Q: The target is the UPF0735 ACT domain-containing protein Cthe_1377 from Clostridia: MRNTSKYYLVDASVLPKVFIKVVEAKRILASGAIKNVNEAVRKVGISRSAYYKYKDHIFPFYETSQGKVITLFFTVEDYAGILSSIINRIADSKANIITINQNIPINGLADVTITIETGQMTRDIKDLLDDISSIEGVKRQEILARE

The starting minibinder is: DTVTFRRRITFPLSGGRRASITIDVVGRRDGRGGEQPLPAQQRNSARNATPAEQAIIRRAFRKAVAIWERAKRRVRRELARRAQ

Here is the predicted structure of the unmutated complex.
């Protein structure tokens, strides 16, 4: 048996938690939300030494490179412009919007489900979600399904 | 008892392809005489759109959102009127 791959694709559920936390710390620092390494590693619950030991050896798999259909969920305030802002951010990432479903608002909040094609996206889906969460009136977001 | 609004916007893409966005808004009073939360949706018919086609679809979705927001207000007003 010959191993010629530099990298392997591994399901996160079988990885040591320290690797998952290193990837999360890298994401937090890259987003600019926290610029201090000591703060980032404390937030995710690892040591500085573990972070530096692994940071260049483990990477997130960007599912957007696989051309998959992804379902996104948002909770938004019901005023004009929020849905358009979400659409613009998704489009700037080169995703193709397939469907938008929005419930009629209850108590001024609406659930929005958006299905996108990701094959030509230029950024990670989580970075897109973080960007959308910065829009005033977006209260919650998550990925519901990956196809 | 049920108030509906449905509209379909059809528009050209490249290469003779066409796409559509369907806007559905349905309002229904519950047993307590209020507006029930029911889905409102927009759906385009074009998968695997090229980047140029995606720009066309984006503009169509922005137009559809405006129509959808007006439709939601219309459905709410009609439900309220019928409750009188």
């Amino acid at each position: 048996m010959r191993n010629t791959s530099k990298y392997y694709l591994v399901d996160a559920s079988v990885l040591p938690k320290v690797f998952i936390k290193v990837v999360e710390a890298k994401r937090i620092l890259a987003s600019g939300a926290i610029k201090n390494v000591n703060e980032a590693v404390r937030k995710v619950g690892i040591s500085r030494s573990a972070y530096y030991k692994y940071k260049d050896h483990i990477f997130p798999f960007y599912e957007t490179s696989q051309g998959k259909v992804i379902t996104l969920f948002f909770t938004v305030e019901d005023y004009a412009g929020i849905l358009s802002s979400i659409i613009n951010r998704i489009a700037d990432s080169k995703a193709n919007i397939i469907t938008i479903n929005q419930n009629i608002p209850i108590n001024g909040l609406a659930d929005v489900t958006i299905t996108i094609e990701t094959g030509q996206m230029t950024r990670d889906i989580k970075d897109l979600l973080d960007d959308i969460s910065s829009i005033e009136g977006v209260k919650r977001q998550e990925i519901l399904a990956r196809e | 008892d049920t108030v509906t609004f449905r509209r379909r916007i059809t528009f050209p893409l490249s290469g003779g392809r066409r796409a559509s966005i369907t806007i559905d808004v349905v309002g229904r009073r519950d047993g307590r005489g209020g507006e029930q939360p029911l889905p409102a949706q927009q759906r385009n018919s074009a998968r695997n759109a090229t980047p140029a086609e995606q720009a066309i679809i984006r503009r169509a979705f922005r137009k559809a959102v405006a129509i959808w927001e007006r439709a939601k207000r219309r459905v709410r007003r009609e439900l309220a009127r019928r409750a009188q």

A: All structures and binding effects here are computed predictions, not laboratory measurements.

Q: Would W68S, in the binder's helix, strengthen its grip?

A: Yes, in the prediction, and this variant becomes the current lead. Trp68 rests against the target's Leu83, Ile100 and Gln102, whereas Ser68 makes no lasting contact. Binder Arg47 loses its salt bridge to target Glu117, but the binder newly touches the target's Pro105, Asn96 and Lys94. Removing the bulky ring may let it settle better.

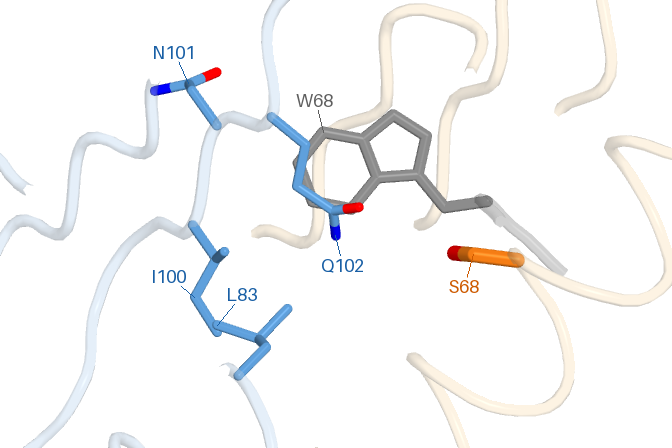
W68S, old side chain gray and new orange, with the target's Leu83, Ile100 and Gln102 in blue. In every panel, a dashed line is a polar contact in that particular model; the text follows the consensus of the predictions, so the two can differ.

Q: Is combining L38G, Q41R and F61L harmful or helpful?

A: Very harmful, the prediction suggests, with no reliable binding arrangement. In the lead, strand residue Leu38 grazes target Gln102, Gln41 hydrogen-bonds to target Asn101, and helical Phe61 covers target Ile97 and Ile100. Any of the mutations could be responsible.

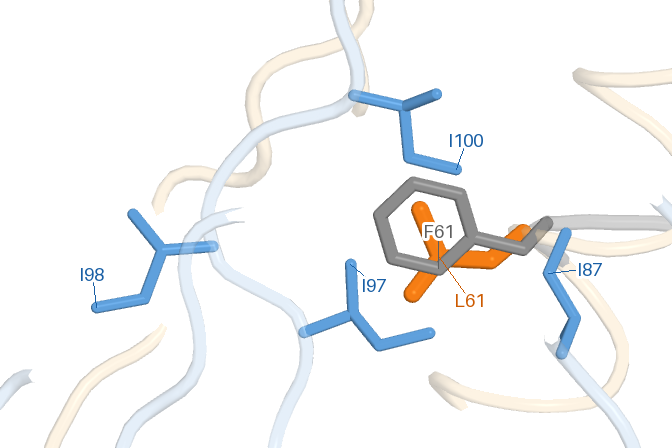
F61L near the target's Ile97 and Ile100.

Q: Imagine the lead with P37S, I57F and E69Y. How would affinity compare?

A: Predicted affinity is far lower, and placement becomes uncertain. The lead's Pro37 lies against target Pro105, while its helical Ile57 and Glu69 only skim the target. Aromatic rings might crowd those margins, but the effects are inseparable.

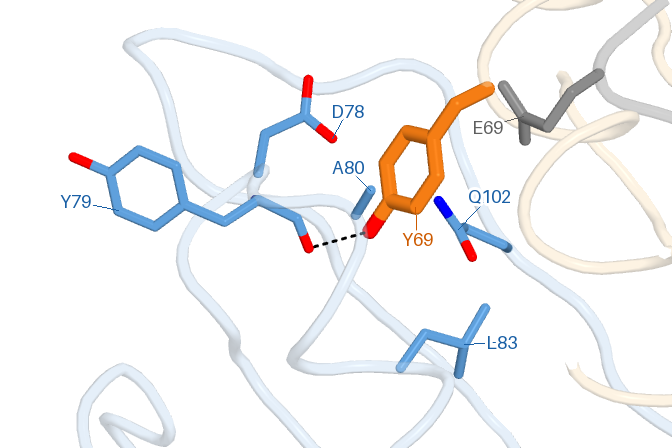
E69Y near the target's Tyr79 and Gln102.

Q: Would Q41V with F61Y tighten binding?

A: No, predicted binding weakens greatly, leaving no dependable complex. Valine cannot reproduce binder Gln41's hydrogen bond to target Asn101, and tyrosine adds a hydroxyl where Phe61 meets the target's nonpolar isoleucines. Either could be costly.

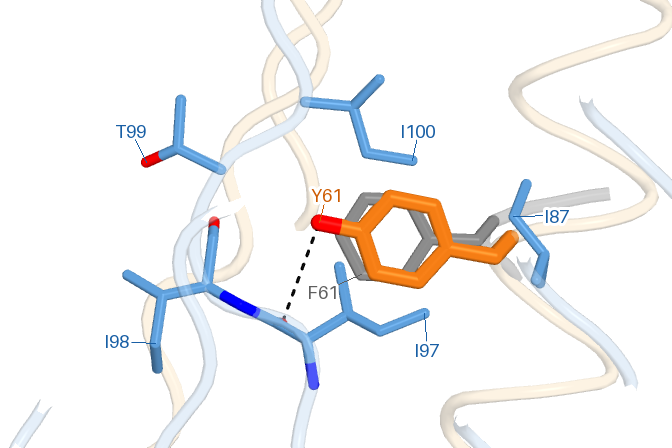
F61Y near the target's Ile97 and Ile100.

Q: Does R7Q help or harm?

A: Neither, in the prediction. This position on the binder's first strand has no persistent target contact with either side chain, and a few contacts lost elsewhere seem to matter little.

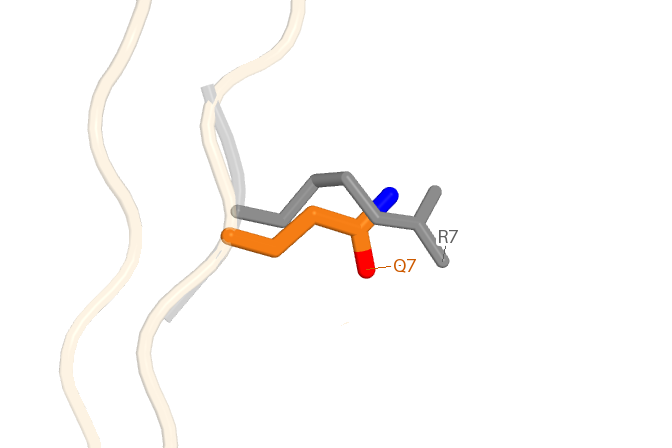
R7Q, with no target residue close enough to show.

Q: How would the lead compare after Q42F and A49S?

A: Its modelled affinity is lower. Binder Phe42 keeps the backbone hydrogen bond with target Ile100 and leans on that residue, but loses glutamine's bond to Gln102. In the binder's loop, Ser49 only brushes target Asn96, where alanine fits snugly. Neither mutation can be singled out.

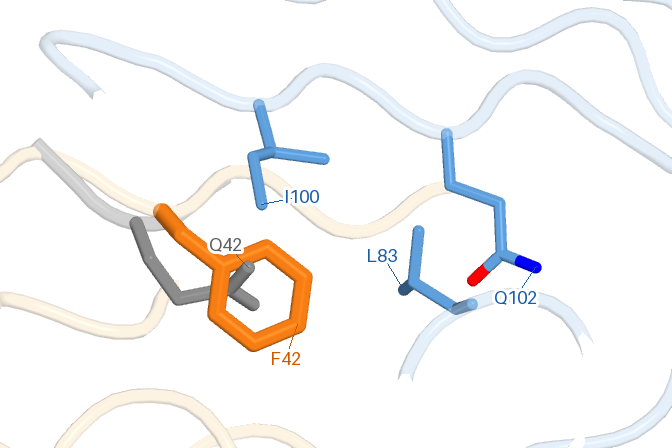
Q42F near the target's Ile100 and Gln102.

Q: Would R47L and R58A strengthen the grip?

A: No, the predicted grip is far weaker, with no trustworthy pose. The lead's loop residue Arg47 lies against target Ile98 and Glu117, and its helical Arg58 against Asn88 and Ala91. Shorter, uncharged replacements may lack the reach or polarity these sites need.

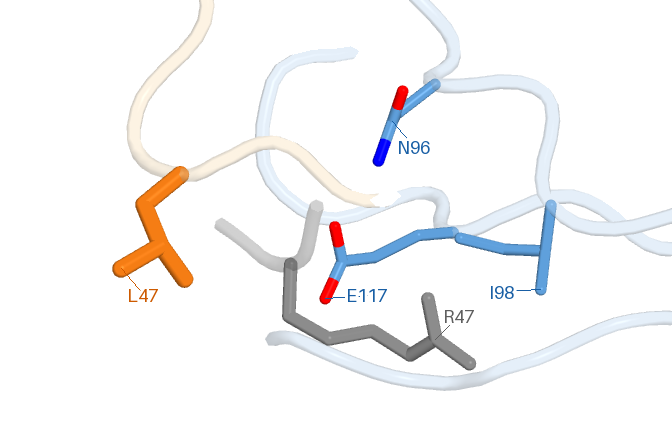
R47L, overlaid on the earlier pose, near the target's Ile98 and Glu117.

Q: Is P37S with Q42M helpful or harmful?

A: Strongly harmful, by prediction, and the binder finds no convincing position. The mutations alter the proline touching target Pro105 and the glutamine bonded to target Gln102. P37S has now appeared in two severe losses, making it a suspect, though never isolated.

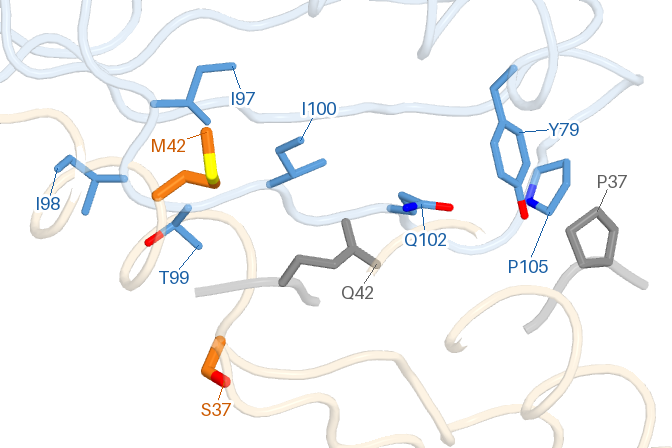
Q42M and P37S, overlaid on the earlier pose, near the target's Ile100, Gln102 and Pro105.

Q: Picture the lead with Q36N and P39S. What happens to affinity?

A: Predicted affinity rises, and this becomes the current lead. Binder Asn36, like the glutamine, only grazes the target, and Ser39 gives up proline's contact with target Ile104. However, binder Leu38 gains a backbone hydrogen bond with Ile104, and Lys72 now rests against it. Removing proline's backbone constraint plausibly extends the strand pairing, though Q36N may contribute.

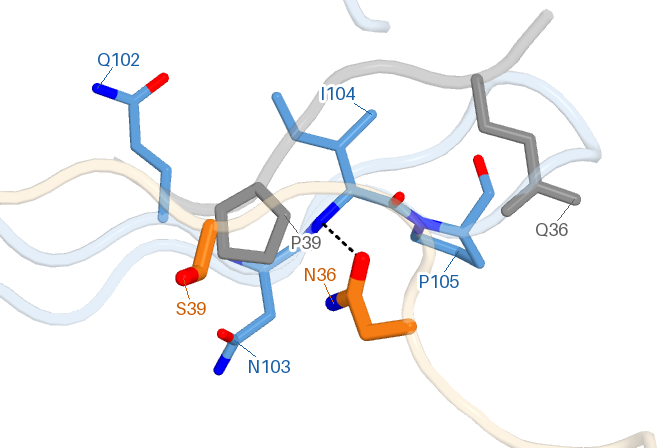
Q36N and P39S near the target's Gln102 through Pro105, with the old binder overlaid on the new pose.

Q: Would P37A and V65L improve the hold?

A: Yes, the modelled hold strengthens, and both mutations join the lead. On the binder's helix, Val65 touches target Leu83, while the longer Leu65 also reaches Ile87, perhaps filling this hydrophobic patch better. Ala37 loses contact with target Pro105, so that contact appears dispensable.

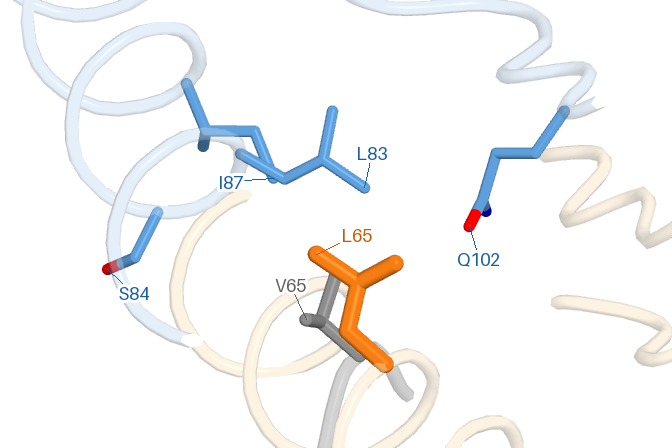
V65L near the target's Leu83 and Ile87.

Q: Do L38M and Q42R harm or help?

A: Neither, as predicted. Both strand positions keep their backbone bonds to the target. Met38 loses leucine's packing against target Ile104, while Arg42 adds packing against Ile100 and still bonds to Gln102, possibly an even trade.

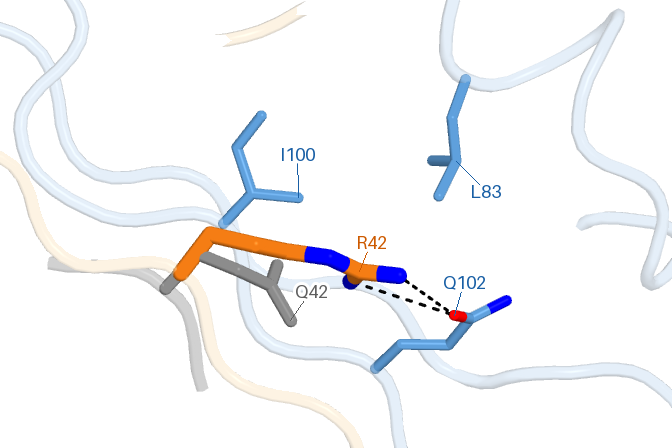
Q42R near the target's Ile100 and Gln102.

Q: Suppose the lead carries R43S and Q54R. How does it compare?

A: Expected affinity is lower. Binder position 43 only skims target Ile98 and Thr99 either way. On the helix, Arg54 trades glutamine's hydrogen bond to the backbone of target Lys94 for one to Gln120. Positive charge beside that lysine may be unfavorable, though R43S could also matter.

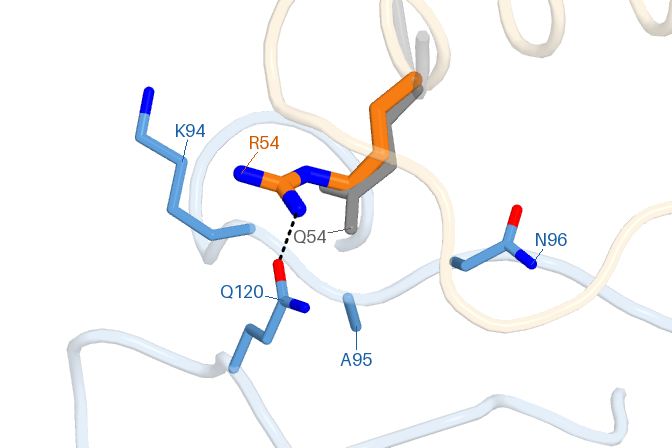
Q54R near the target's Lys94, Asn96 and Gln120.

Q: Would S39N with Q54W strengthen binding?

A: No, predicted binding weakens. Binder Asn39 gains hydrogen bonds to target Asn101, Gln102 and Asn103. Trp54 reaches target Gln120 but loses both Asn96 and the bond to Lys94's backbone. The ring may fit poorly, and added hydrogen bonds evidently guarantee nothing.

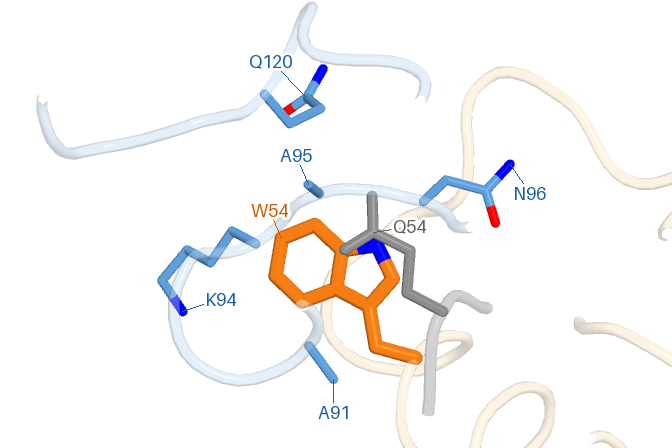
Q54W near the target's Lys94, Asn96 and Gln120.

Q: Are L38N, I57F and K72E together harmful or helpful?

A: Severely harmful, according to the prediction, with no credible docking. The lead's Leu38 and Lys72 both nestle against target Ile104, and Lys72 hydrogen-bonds to Gln102. Shorter or more polar replacements could undo this, while I57F appears in another collapse without being tested alone.

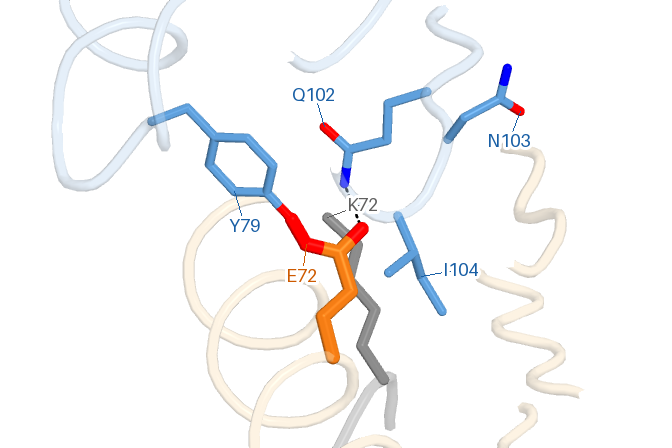
K72E near the target's Gln102 and Ile104.

Q: Imagine changing only S14T. Where does affinity land?

A: About level with the lead, in the prediction. Neither serine nor threonine at this site on the binder's first strand holds any contact with the target.

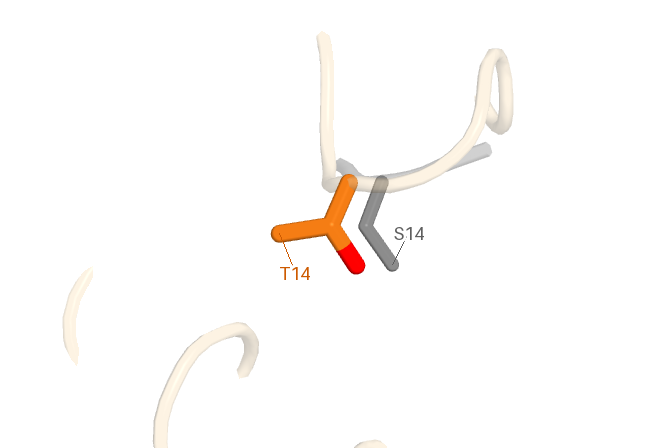
S14T, with no target residue near enough to draw.

Q: Would G33T, Q42M and Q54L tighten the grip?

A: Yes, predicted binding strengthens, giving a new lead. Binder Thr33 brushes target Ile106. Met42 keeps its backbone bond and swaps the Gln102 hydrogen bond for packing on target Ile100. Leu54 loses the bond to target Lys94 but fits against Lys94, Asn96 and Gln120. Moderate nonpolar side chains may suit both sites, though credit is shared. Methionine's success here adds to the suspicion of P37S.

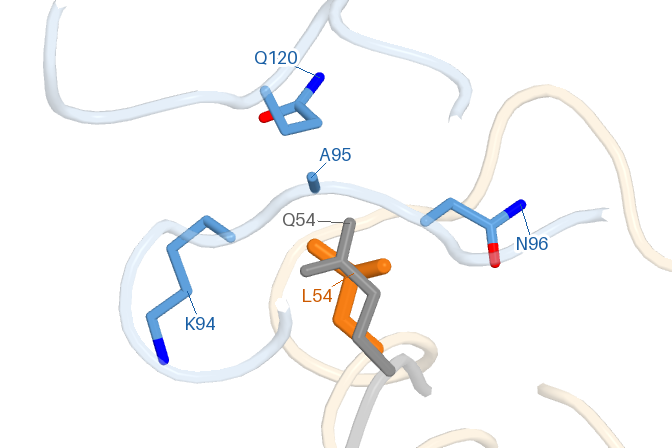
Q54L near the target's Lys94, Asn96 and Gln120.

Q: Is the combination M42E, N44A and R76E helpful or harmful?

A: Very harmful, in the prediction. Binder Glu42 bonds to target Gln102 but loses packing on Ile100. Ala44 keeps its backbone pairing with target Ile98 but loses asparagine's bonds to Asn96 and the Ile97 backbone. Glu76 forfeits arginine's salt bridge to target Asp78 and may repel it. All could contribute.

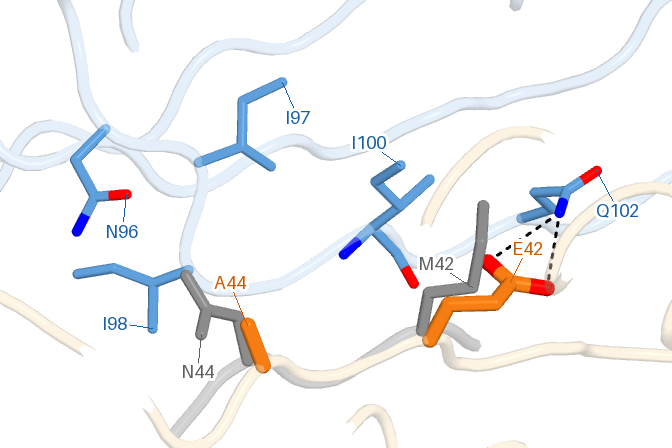
M42E and N44A near the target's Asn96, Ile97, Ile100 and Gln102.

Q: Which design comes out best overall?

A: The one carrying G33T, Q36N, P37A, P39S, Q42M, Q54L, V65L and W68S, confidently modelled and predicted to bind far better than the start: DTVTFRRRITFPLSGGRRASITIDVVGRRDGRTGENALSAQMRNSARNATPAELAIIRRAFRKALAISERAKRRVRRELARRAQ

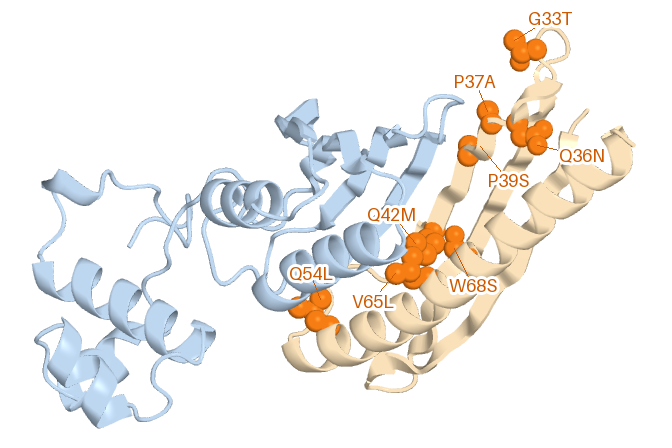
The final complex, target pale blue and binder pale orange, with changed side chains as orange spheres.

Q: What does this target want from a binder?

A: The predictions favor a strand paired along the target's own, with binder positions 38, 40, 42 and 44 bonding to the backbones of target Ile104, Gln102, Ile100 and Ile98. They favor no proline at 39, methionine at 42, and hydrogen-bonding amides at 41 and 44.

On the binder's helix, they favor Phe61 against target Ile97 and Ile100, Leu65 against Leu83, Leu54 beside Asn96, and a small residue at 68. Around these, binder Arg58 and Arg76 form salt bridges with target Asp92 and Asp78, while Lys72 bonds to Gln102.

They disfavor tryptophan at 68 and, less certainly because the mutations come in groups, serine at 37, phenylalanine at 57, arginine or tryptophan at 54, replacing Phe61, and removing or reversing the interface's positive charges.